A binder for this peptidylprolyl isomerase from Chitinophagaceae faces a chemically mixed site, where nonpolar and aromatic side chains lie beside acidic groups and a glycine-containing loop. Covering nonpolar surface releases water, but any polar group buried along with it needs a new partner.

The target sequence is: MENLCADKNRVVALRYIMRNGNGEILEDTMQTLPVNYLHGSGGILSALQQQIKGLKTGDKKKIYLFKESSDADDDFEFDVIIDDVREALAEEIILGYPLQITTEICNDDCNCYEVSKK

The starting design, a helical minibinder of 74 residues, is: SKEELTEELKKIVEELMKEGKKPDYIAKAVGRFLAKNVKNKKIGLEILREIRQFFGPFPINAIFIYLKELKKQQ

The two are predicted to dock like this:
Amino acid sequence: MENLCADKNRVVALRYIMRNGNGEILEDTMQTLPVNYLHGSGGILSALQQQIKGLKTGDKKKIYLFKESSDADDDFEFDVIIDDVREALAEEIILGYPLQITTEICNDDCNCYEVSKK
Amino acid sequence: SKEELTEELKKIVEELMKEGKKPDYIAKAVGRFLAKNVKNKKIGLEILREIRQFFGPFPINAIFIYLKELKKQQ
């Protein structure tokens, strides 16, 4: 139960290094907060999600996207670390993206949905 | 400027989220906005990085859309 894998209706937290076909680093999130997405949604590319499917917290995987599947006329390589996998809340499934966990920064019990003061 | 574009993008994403737009729609809007306004790839990726810290899931798809749209221009 606590060892969930990346699968539909689960929120996956990951970090990655994205490189082009020449090995140049395009983005590196290894030293930042993990990126969260709802698996099975449009939060990240379908081809990338298919290769992340089945991975569990702590897993690492090198993922290739070839130029036939990217219109950027290049191949891409991702080094991925899965930091967490959890079941999505019903609200997250409806929205299509994960809700962020926030500390309470509002005056009362308001959420982080910023609305004008009444 | 980079700071002004970042703030404008944050507002665009916030408004689209309030409208109930799905992640694919928002990523497309972000990627196209950047390709139109930011020709320097390094600067565009930096802006996406800042928005990722604010919103989470959109920058990955937006990266591909941004790169695709820049390729069309050059």

All structures and changes in binding described here come from computation, not experiment. Each mutant is built on the working design, the best so far, and compared with it.

The first mutant carries K18R in binder helix 1, where the lysine has no lasting contact with the target. Its rank is essentially unchanged. Arginine finds no partner either, and K18 stays.

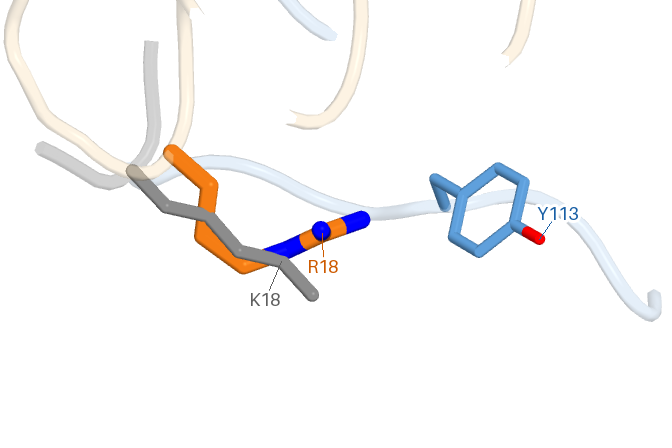
K18R near target Y113, with the old side chain gray, the new one orange and the target blue. Here and below, any dashes link polar atoms that lie close in one sampled model; a bond that most other predictions lack is treated as absent in the text.

D24N removes the charge from a helix 2 aspartate that rests against target G42. The two designs are comparable by the score. Asparagine touches the same glycine, suggesting that this contact does not need the charge. D24 remains.

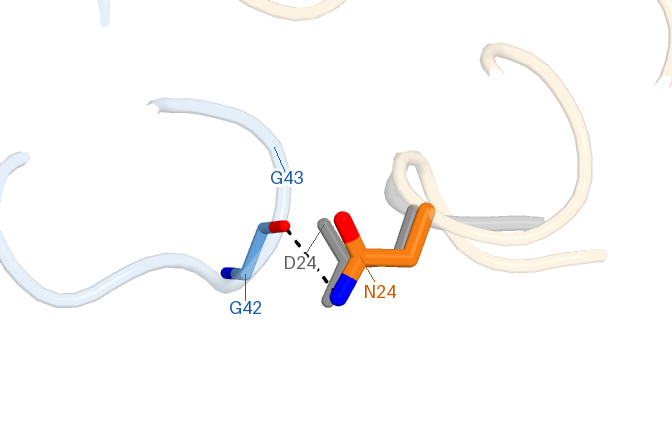
D24N with target G42 and G43.

In helix 4, F64I replaces a ring lying among target M18, L45, L65, F76 and F78. The replacement is computed to be favorable and enters the working design. Isoleucine keeps M18, L45 and F76, while binder P23, I60 and L67 gain contacts with target G43, M18 and L26, respectively. A smaller nonpolar side chain may let its neighbors settle closer.

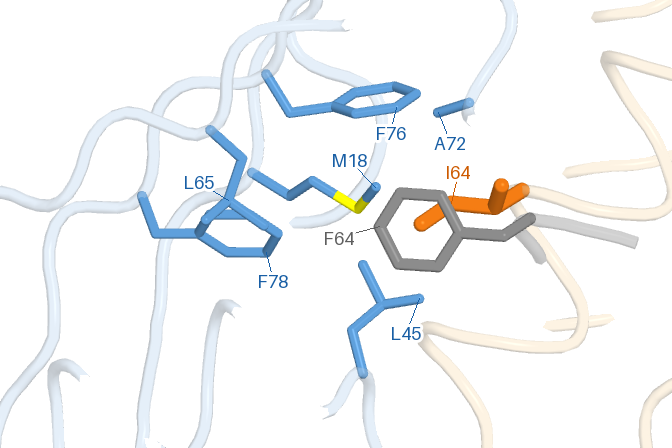
F64I among target M18, L45, L65, A72, F76 and F78.

D24S/L45R/I64K/K68Q alters binder residues that touch, in order, target G42, target L26, the nonpolar patch around M18 and, faintly, D71 and D73. This mutant ranks far lower and is discarded. It cannot be placed reliably on the target, so its contacts are unknown. Burying a lysine at position 64 is a plausible cost, though that replacement is not tested alone.

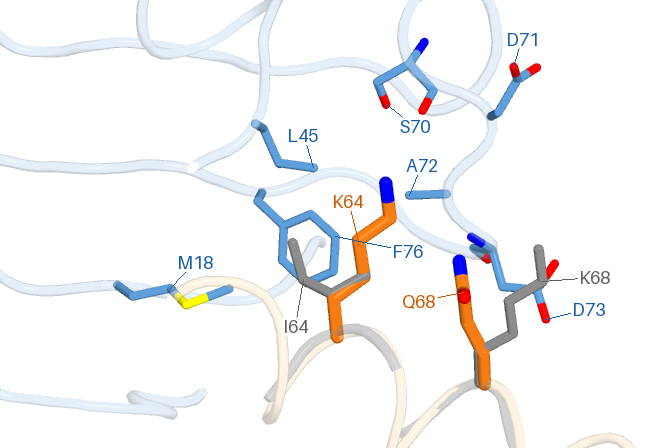
I64K/K68Q overlaid on the earlier design's pose, with target M18, L45, S70, D71, A72, D73 and F76.

P57F exchanges a binder loop proline that meets target N36 and Y37. The result is a predicted gain, and F57 is carried forward. The ring reaches target Y97 and P98, and backbone hydrogen bonds appear from binder F55 to target Q100 and from binder I60 to target G43. Both the aromatic surface and a less constrained loop could contribute.

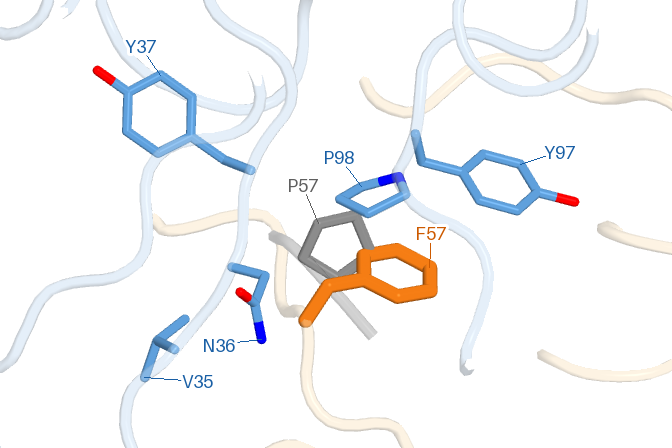
P57F with target V35, N36, Y37, Y97 and P98.

K68E reverses the charge of a helix 4 lysine that now forms a salt bridge with target D71. Predicted binding hardly changes, and K68 is retained. Glutamate makes a hydrogen bond to the backbone of target D73 but lies near its negative charge. Either the effects offset each other or the salt bridge is worth little.

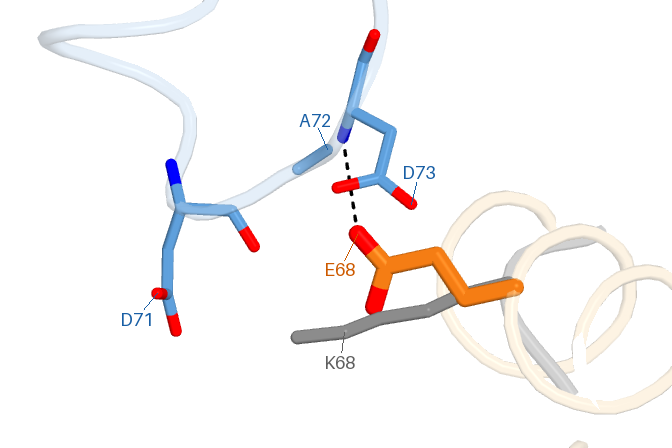
K68E beside target D71, A72 and D73.

I63F enlarges a helix 4 side chain lying against target M18 and E27. The mutant is predicted to bind more weakly and is set aside. Phenylalanine keeps only E27, binder I60 also loses M18, and binder R52 loses a hydrogen bond to target T32. The ring seems to disturb a fit that suits isoleucine.

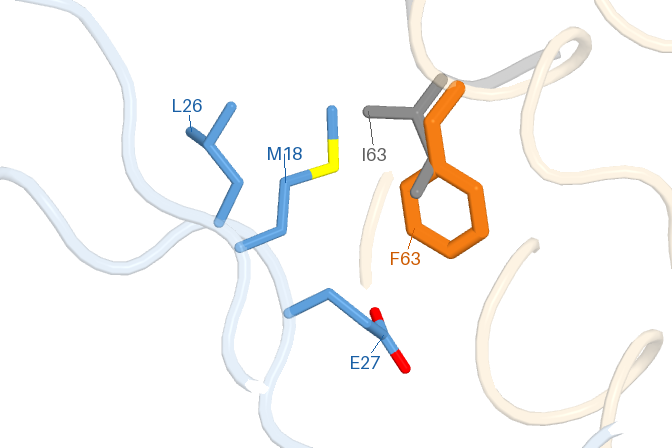
I63F with target M18, L26 and E27.

Next comes M17V/K22M/D24E/R52K. Binder M17 touches target Y97, K22 donates a hydrogen bond to the I94 backbone, and D24 meets G42. Binder R52 pairs with target E27, lies along T29 and V35, and hydrogen-bonds to T32. The combination is inferior by the score and is dropped. V17 and E24 preserve their contacts, but M22 cannot make the hydrogen bond, and K52 holds only E27. Either loss might account for the result.

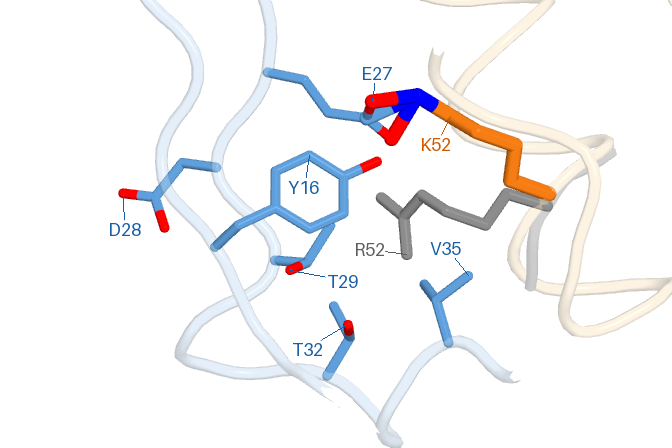
R52K with target Y16, E27, D28, T29, T32 and V35.

At the start of helix 4, P59S replaces a proline in contact with target G43. This mutant ranks higher and becomes the working design. Serine only grazes target Y16 and E27, so its own contacts explain little. Nearby, binder I60 trades target I44 for L48 and loses its bond to G43, while N61 regains a hydrogen bond to the G42 backbone. The benefit may come from a local adjustment of the helix.

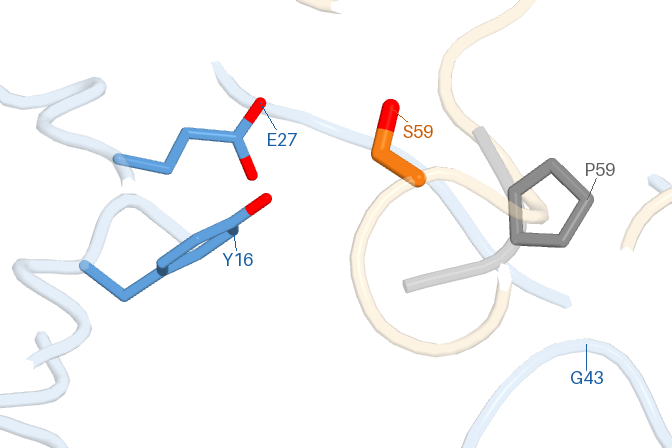
P59S with target Y16, E27 and G43.

M17L/K41Y/I60L/K71Y involves the contact of binder M17 with target Y97, the salt bridge of K41 with E24, the seat of I60 among Y16, M18, L48 and F78, and the glancing approach of K71 to D73 and D74. A predicted loss follows, and none is kept. L17 still meets Y97 and the tyrosines hydrogen-bond to E24 and D73, but L60 retains only Y16 and F78. Leucine's different branching may fit less well, although the lost salt bridge could also matter.

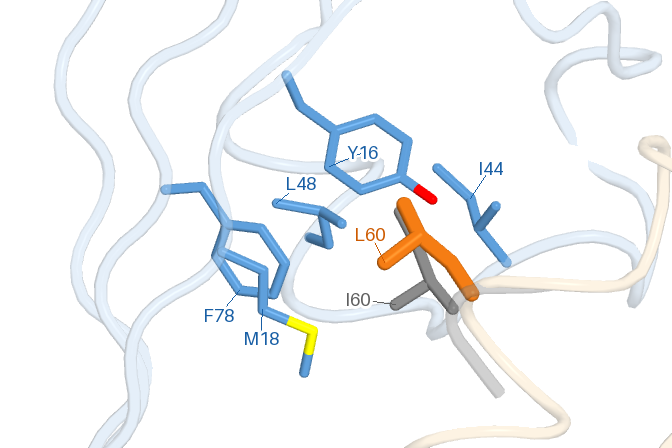
I60L among target Y16, M18, I44, L48 and F78.

F54E puts an acid in helix 3, at a residue whose backbone hydrogen-bonds to target Q100. It is computed to be about neutral and is not adopted. Glutamate makes no persistent contact, which suggests that the bond contributes little.

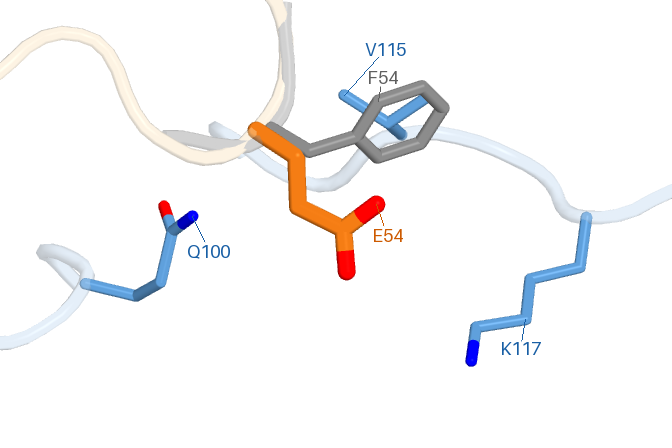
F54E with target Q100, V115 and K117.

V13A/I47V/F54E/N61D repeats that replacement, trims two binder residues with no steady target contact, and changes N61, which touches target I44 and hydrogen-bonds to the backbone of G42, G43 and L45. The mutant is superior by the score, and all four replacements are carried forward. D61 bonds to G43 and L45 and lies against G43 and I44. Binder F58 now meets target G43, S59 hydrogen-bonds to Y16, and I60 returns from L48 to I44. A carboxylate suits backbone NH groups, making D61 a plausible contributor, but its effect is not isolated.

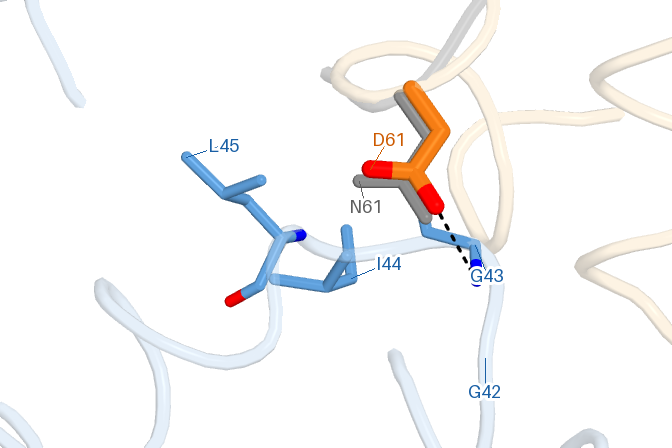
N61D with target G42, G43, I44 and L45.

N40S shortens a binder loop residue that has no regular partner on the target. The mutant ranks about level with the working design. Serine is likewise unengaged, and N40 stays.

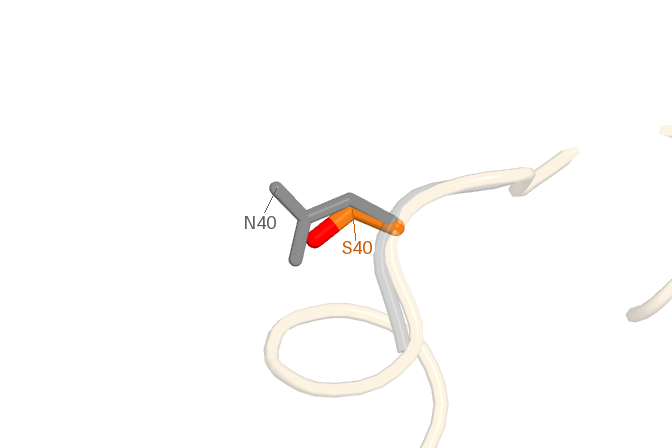
N40S, with no target residue close enough to draw.

In R52I/E54R/F55L/F58H, the old arginine pairs with target E27 and lies along T29 and V35, F58 touches G43, and E54 and F55 lack stable contacts. The predicted loss is large, and the mutant is rejected. I52 and R54 only brush the target, L55 stays unengaged, and H58 meets target L45. The binder shifts, separating M17 from target Y97 and K22 from I94. Removing the E27 salt bridge may release the pose, though the other replacements could share responsibility.

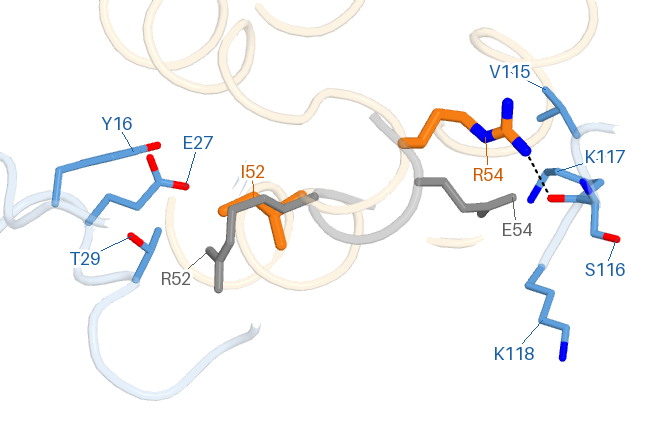
R52I/E54R with target Y16, E27, T29, V115, S116, K117 and K118.

I60G removes the binder side chain that sits among target Y16, M18, I44 and F78. It is computed to be strongly unfavorable, so I60 remains. Glycine scarcely reaches the target, and binder F57 and F58 lose their contacts with Y37, Y97 and G43. Isoleucine probably both fills the nonpolar patch and supports the adjoining loop, and glycine may also loosen the helix.

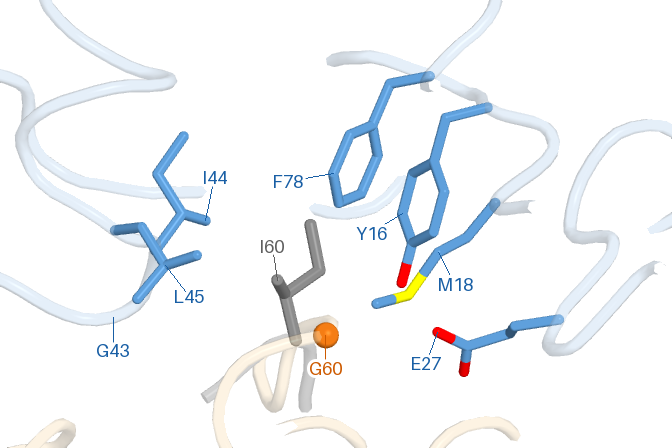
I60G with target Y16, M18, E27, G43, I44, L45 and F78.

K21R exchanges a binder loop lysine that makes no sustained target contact. There is no appreciable predicted gain or loss. Arginine also stays free of the target, and K21 is kept.

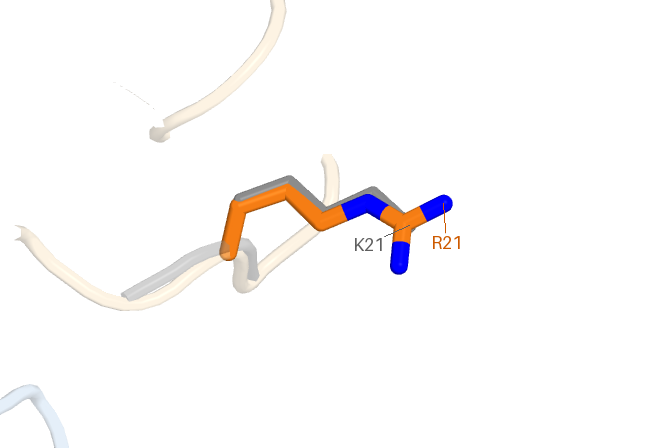
K21R, with no target residue near enough to show.

K28E reverses a charge in helix 2, again at a position without a steady target partner. The mutant is predicted to bind about as tightly, leaving the working design unchanged. Glutamate gains no contact, so charge here appears to matter little.

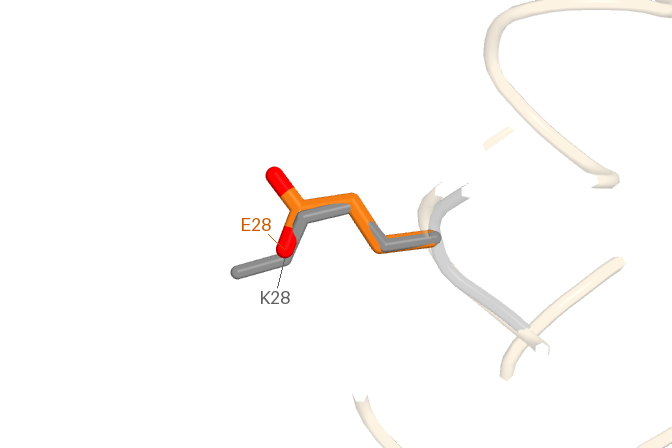
K28E, with no target residue within drawing range.

The best design overall is V13A/I47V/F54E/P57F/P59S/N61D/F64I. It ranks far higher than the start, and its interface is predicted with confidence.

Its sequence is: SKEELTEELKKIAEELMKEGKKPDYIAKAVGRFLAKNVKNKKIGLEVLREIRQEFGFFSIDAIIIYLKELKKQQ

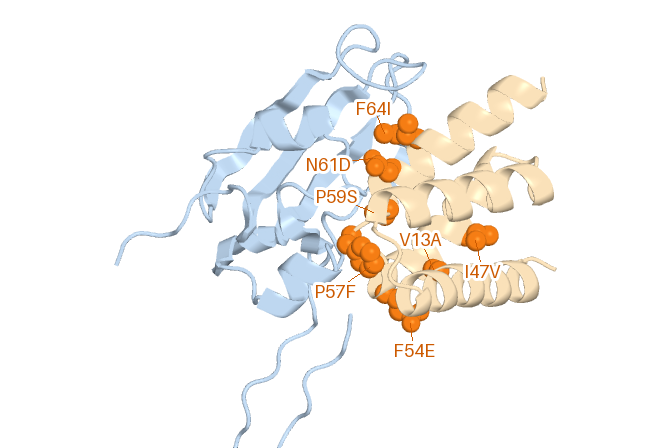
The final complex, with the target pale blue, the binder pale orange and side chains that differ from the start as orange spheres.

The predictions favor a binder whose helix 4 presents branched aliphatic side chains, isoleucine at 60, 63 and 64, to the nonpolar surface around target Y16, M18, L45, F76 and F78. Beside them, the preferred design has an aromatic ring at 57 against target Y37 and Y97, a small polar residue at 59, and a hydrogen-bond acceptor at 61 facing the backbone of target G43 and L45. Arginine at 52 opposite target E27, and lysines at 22 and 41 opposite I94 and E24, appear worth preserving, although the evidence comes only from combined replacements.

The predictions disfavor glycine at 60 and phenylalanine at 63 or 64, and less certainly leucine at 60 or a charge at 64. The single replacements tried at binder positions 18, 21, 24, 28, 40, 54 and 68 make little computed difference, so the fit of the nonpolar center and its neighboring loop deserves attention first.